Client: The target is a DUF2190 family protein from Paracoccaceae: MERNTEWRNGQSVAVDLAAGAKTFLGTLVVLDAGYAKAGFADPAVVCVGIAKTTVDNTDGADGDVKVVAEKGTYKLDNATVGDAITRVDIGKPCFVLDATTVAKTDGGAARAQAGIVFAVDGNSVWVTI

The starting design is an 85-residue minibinder: NLPEAVRKRIEKVGKVDPDLARRFIELFEQASPEIQKEVKEESEKALEKIDRQIEMFGFSEKEAAKLYHSPLAEFLIALAKEIAQ

What is the site like?

Consultant: The target surface to know spans strands and loops. It has aromatic F24 and F40, acidic D77 and D98, a loop running from A79 to D83, and basic R111. All structures and binding effects here are computed, not measured.

Client: Quick sanity check on binder replacements K49I and E63H: predicted gain, loss, or wash?

Consultant: Loss. Helix 3 gives up a positive charge and helix 4 a negative one. Neither the start nor this mutant has a reliable position on the target, so contacts cannot explain it.

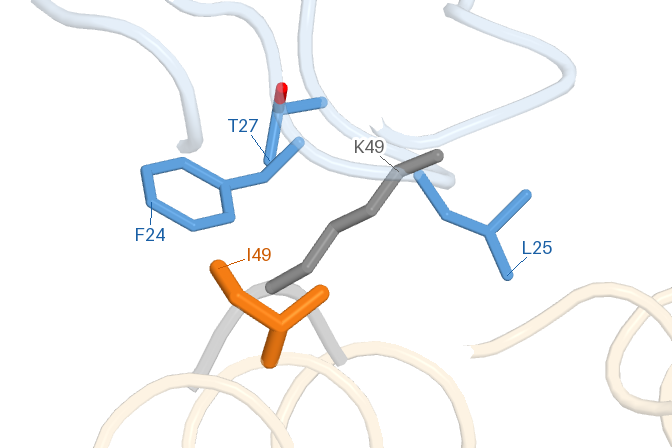
K49I near target F24, L25 and T27, with the old binder overlaid on the new pose (old side chain gray, new orange, target blue). Each close-up shows one of several predicted models, with close polar atoms joined by dashes; the description keeps to bonds found in a majority of the models.

Client: What would you expect E74Q to do to binding?

Consultant: Probably weaken it. An acid on helix 4 becomes a neutral amide of similar size, but there is no dependable pose to interpret.

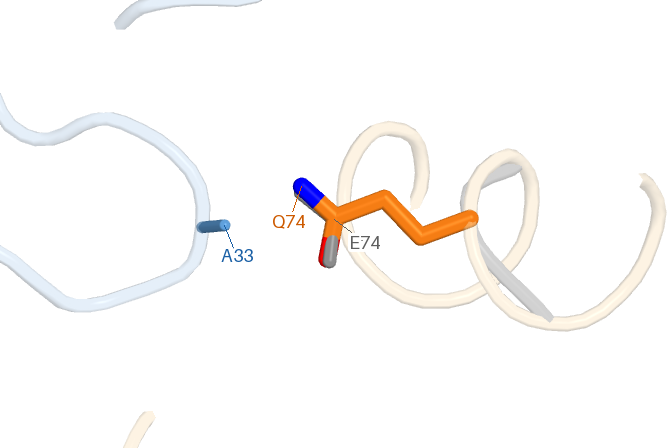
E74Q near target A33, with the old binder overlaid on the new pose.

Client: Sort A73I, E74Q and I77L together: stronger binder, weaker binder, or no change?

Consultant: Weaker, as predicted against the start. Two hydrophobic replacements flank the amide on helix 4, and the binder's placement remains uncertain.

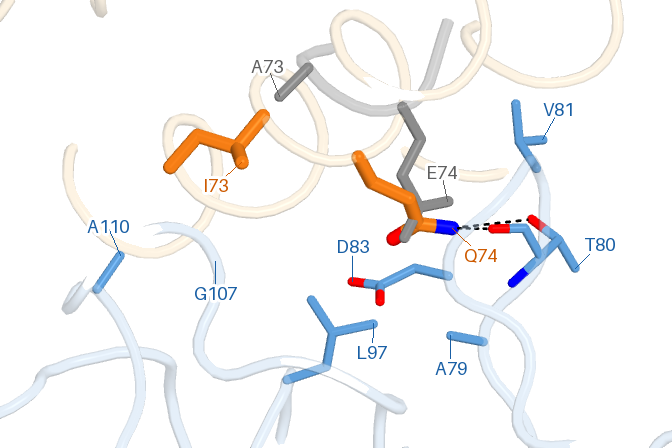
E74Q and A73I with target T80, V81, D83, L97 and G107.

Client: Does E74Q with A78G improve predicted binding?

Consultant: No, it makes it worse. Glycine can loosen a helix, but E74Q also loses alone, and no trustworthy contacts distinguish their effects.

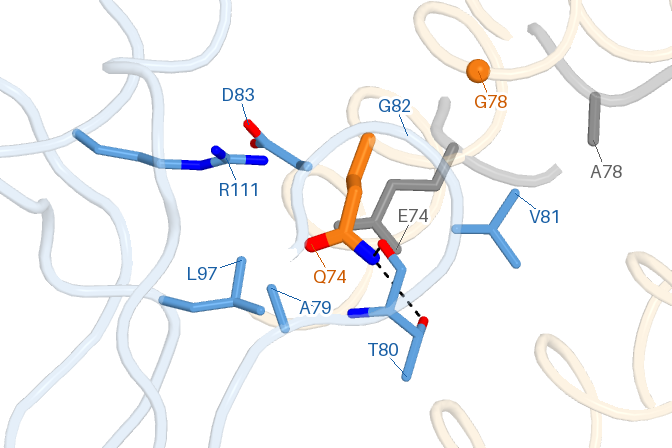
E74Q and A78G with target A79 to D83, L97 and R111.

Client: And A78G alone: gain, loss, or wash?

Consultant: A predicted loss. Removing the methyl group may cost helix 4 some stability, though without a settled pose that is only a guess.

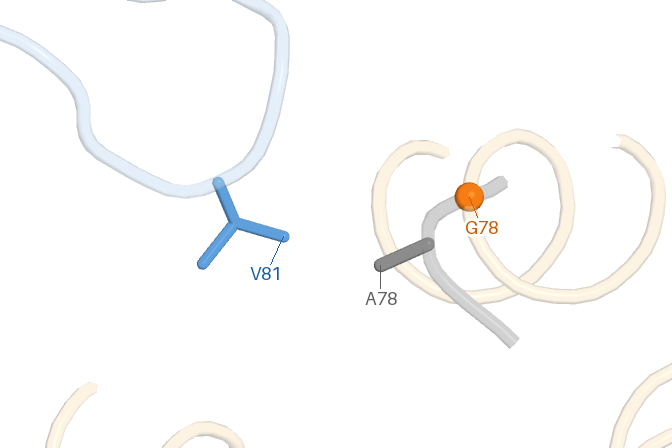
A78G beside target V81.

Client: What would you expect from F59W with E74Y?

Consultant: Probably weaker binding. Larger aromatic side chains, in a loop and on helix 4, still yield no clear docking arrangement. The start remains the best design so far.

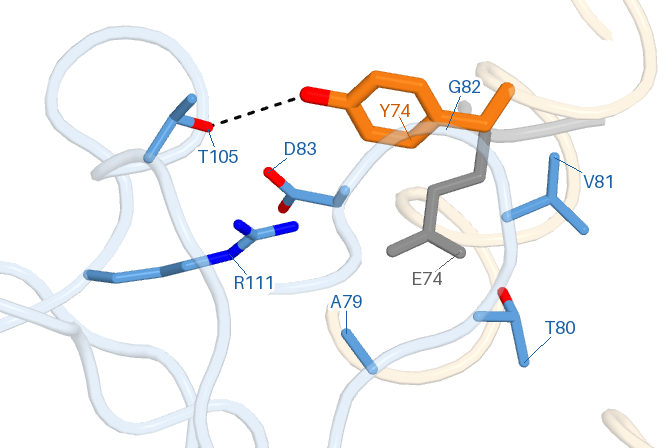
E74Y with target A79 to D83, T105 and R111.

Client: Which bin for M56E: stronger, weaker, or no change?

Consultant: Stronger in the prediction, so it is carried forward. The binder now has a well-defined pose, with E56 on helix 3 resting against target F24. That contact alone does not explain why glutamate outdoes methionine.

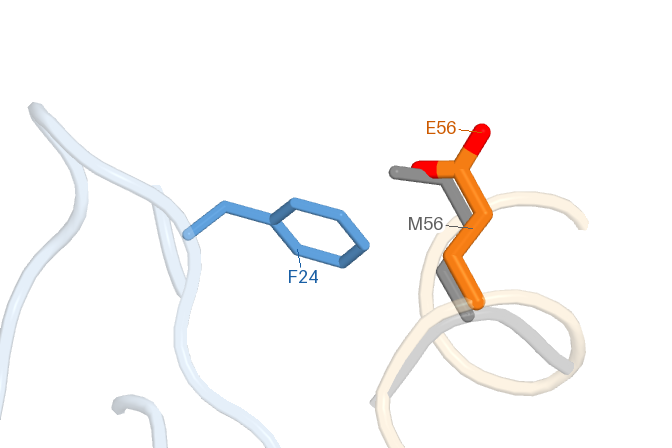
M56E beside target F24.

Client: Does adding E63M and E74K improve binding?

Consultant: No, predicted binding is much worse. In the best design so far, these helix 4 glutamates form salt bridges, E63 with target K37 and E74 with target R111, although each also lies near a target aspartate. The mutant removes one charge, reverses the other and loses its defined pose. The bridges may outweigh the nearby repulsion.

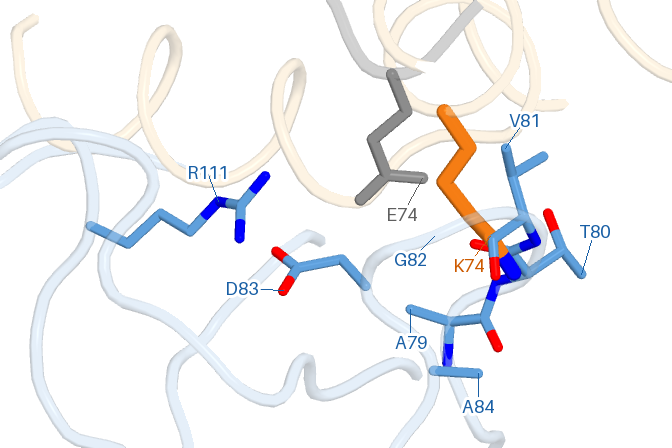
E74K overlaid on the earlier pose, with target V81, D83 and R111.

Client: Quick check on K49R with E74V: gain, loss, or wash?

Consultant: A large predicted loss. Binder K49 pairs with target D77 and hydrogen bonds to target T100 and T101, whereas the mutant cannot be placed reliably. Arginine keeps the charge but may fit poorly, and valine cannot make the salt bridge to target R111. Either could be responsible.

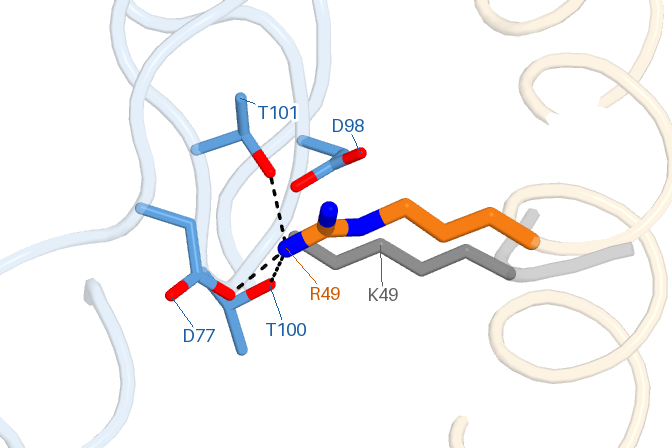
K49R with target D77, D98, T100 and T101.

Client: What should Q53F, L67Y and E74N do to binding?

Consultant: Probably weaken it greatly. Q53, on binder helix 3, hydrogen bonds to target D98, T100 and the A99 backbone, which a phenylalanine side chain cannot do. Binder L67 lies against target F40 and D98, where tyrosine may be too bulky, and asparagine shortens and neutralizes position 74. The pose becomes uncertain, and the three effects cannot be separated.

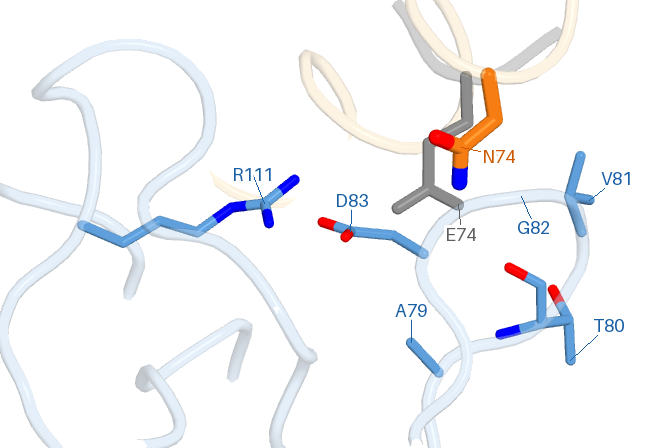
E74N overlaid on the earlier pose, with target A79 to D83 and R111.

Client: Sort P71S with I77L: stronger, weaker, or no change?

Consultant: Much stronger by prediction, and both are kept. Neither original helix 4 residue touches the target steadily, nor does S71, but L77 reaches target G82. Binder S70 gains a hydrogen bond from its backbone to target R111, and binder K81 gains one to the target G82 backbone, while the K49 salt bridge drops out. Removing proline may regularize the helix, though leucine could contribute too.

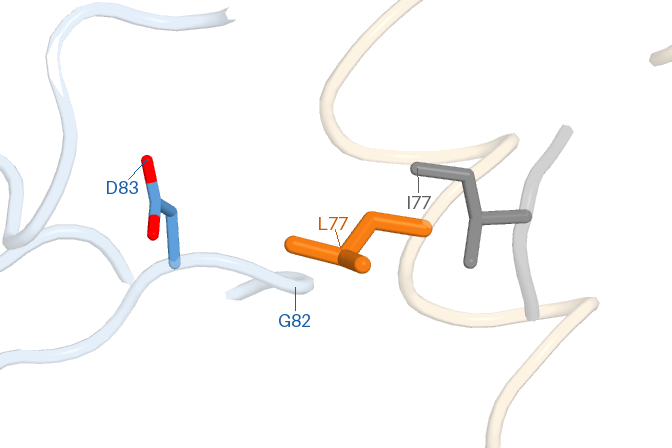
I77L beside target G82 and D83.

Client: Does S70V improve binding?

Consultant: No, it is predicted to be far worse. S70, on helix 4, hydrogen bonds to target R111 through both backbone and side chain. Valine replaces the hydroxyl with branched bulk, which may be why the mutant has no convincing pose.

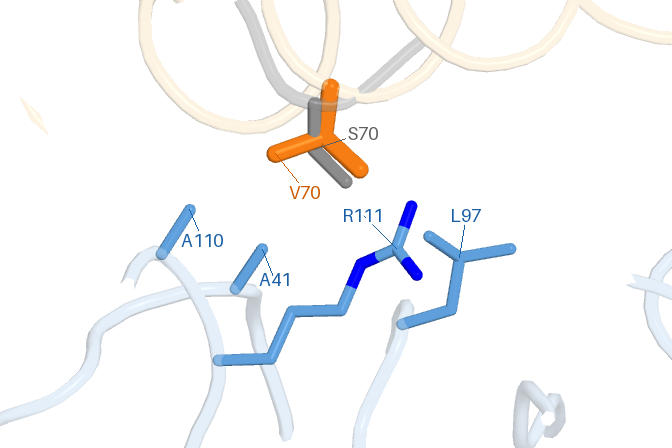
S70V with target A41, L97, A110 and R111.

Client: Q53M with F59R: gain, loss, or wash?

Consultant: A large computed loss. Methionine lacks the amide that bonds to target D98, A99 and T100. Arginine puts a charge where binder loop residue F59 nestles against hydrophobic target A38 and F40. Both plausibly hurt, and the binder's placement becomes unclear.

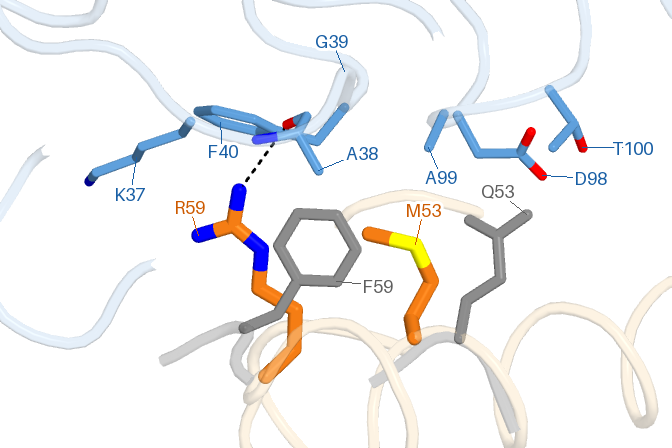
F59R and Q53M with target A38, F40 and D98 to T100.

Client: What would you expect from A73I with E74Q on the best design so far?

Consultant: Probably stronger binding, and both are carried forward. I73 reaches target G107, where alanine has no steady contact. E74 lies against target V81 and acidic D83, while Q74 touches target D83 and L97 and hydrogen bonds to the T80 backbone and, through its own backbone, to that of G82. A neutral amide may suit this acidic loop better. Binder E38 and E42 also gain contacts with the loop, though K81 loses its bond. The same pair, with I77L, loses on the starting design, so background matters.

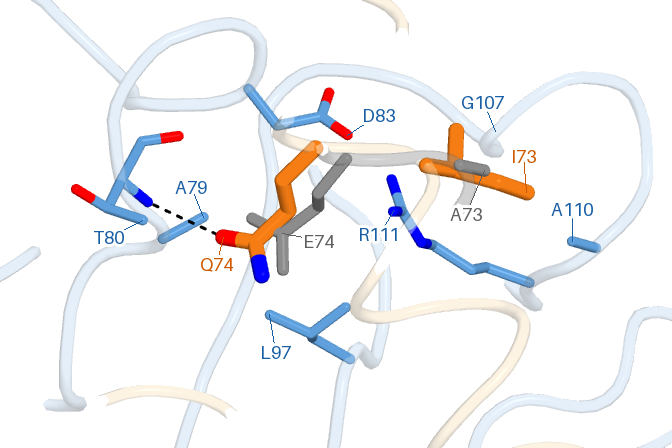
E74Q and A73I with target T80, D83, L97, G107 and R111.

Client: Which bin for Q74I with F75W: stronger, weaker, or no change?

Consultant: Much weaker, in the prediction. Isoleucine still touches target D83 and L97 but loses the hydrogen bonds to the loop. Next door, binder F75 sits against target T80 and V81, whereas tryptophan only grazes T80. Binder E38 and E42 also lose contacts there, suggesting a poorer fit around the loop.

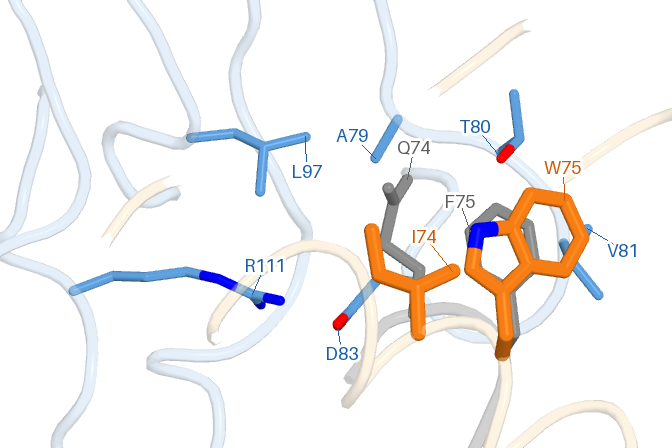
Q74I and F75W with target T80, V81, D83 and L97.

Client: Do E56M, A65V and A80E together improve binding?

Consultant: No, modelled binding is far worse. Methionine lies against target F24, where E56 now only brushes target K22 and F24, yet binder K49 loses bonds to target D77 and T100, and binder E38 leaves target V81. Positions 65 and 80 on helix 4 make no lasting contact before or after. This fits the earlier preference for E56 without isolating it.

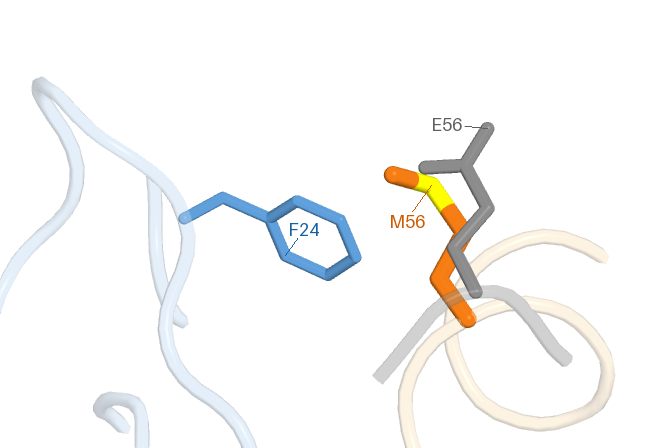
E56M beside target F24.

Client: Quick check on Q53H: gain, loss, or wash?

Consultant: A large predicted loss. Histidine stays against target D98 and A99 and keeps the bond to the A99 backbone, but loses those to D98 and T100. Binder K66 gains contact with target F40, while binder E38, E42 and K49 lose interactions. Glutamine's reach and amide geometry appear hard to replace.

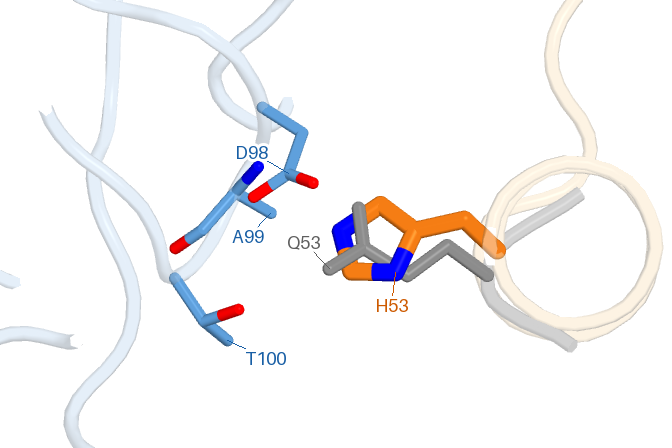
Q53H with target D98, A99 and T100.

Client: What would you expect N1G, L20F and A78G to do?

Consultant: Probably strengthen binding, so all three are kept. Position 1 at the terminus and position 20 on helix 2 have no steady target contact either way. A78 rests on target V81, while glycine just skims V81 and G82. New hydrogen bonds join binder S70 to the target L97 backbone and binder Q74 to target T80. In exchange, binder E42 loses its bond to target T80, and binder K66 and Q74 lose packing against target D42 and L97, respectively. Glycine may let the helix settle differently, but it loses alone on the start and cannot take sole credit here.

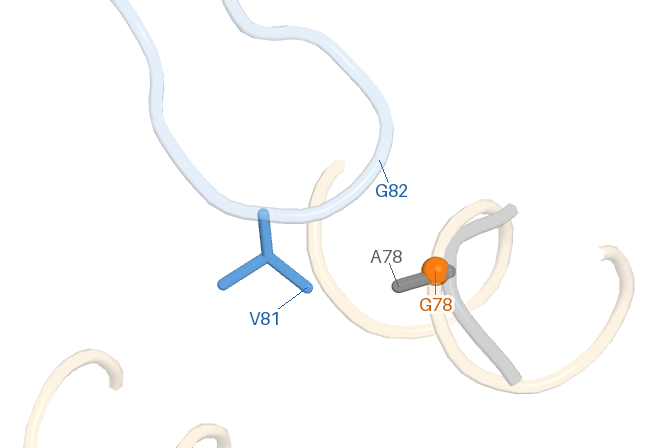
A78G beside target V81 and G82.

Client: Which design is best overall?

Consultant: The one carrying N1G, L20F, M56E, P71S, A73I, E74Q, I77L and A78G, predicted to bind far better than the start and with a confidently modelled interface: GLPEAVRKRIEKVGKVDPDFARRFIELFEQASPEIQKEVKEESEKALEKIDRQIEEFGFSEKEAAKLYHSSLIQFLLGLAKEIAQ

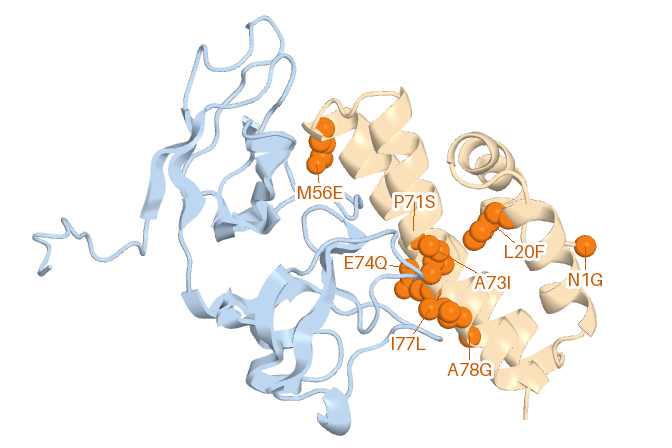
The final complex, with the target pale blue, the binder pale orange and side chains that differ from the start as orange spheres.

Client: So what does this target want from a binder?

Consultant: The predictions favor an interface built on helices 3 and 4. On helix 3, they favor glutamine at 53 bonding to target D98, A99 and T100, lysine at 49 facing target D77, and glutamate over methionine at 56. Hydrophobic binder F57, F59 and L67 cover the patch around target F24, A38 and F40, while binder E63 and K66 pair with target K37 and D42.

Further along helix 4, they favor a small hydroxyl at 70 for target R111 and L97 and, once the pose is established, a neutral amide at 74 for the loop at target T80. Hydrophobic I73, F75 and L77 surround that amide, with serine in place of proline at 71.

They disfavor histidine at 53 and valine at 70, each judged alone. Combinations that trade the hydrogen-bonding amides for hydrophobic groups, put a charge at 59 or enlarge 75 also fare badly.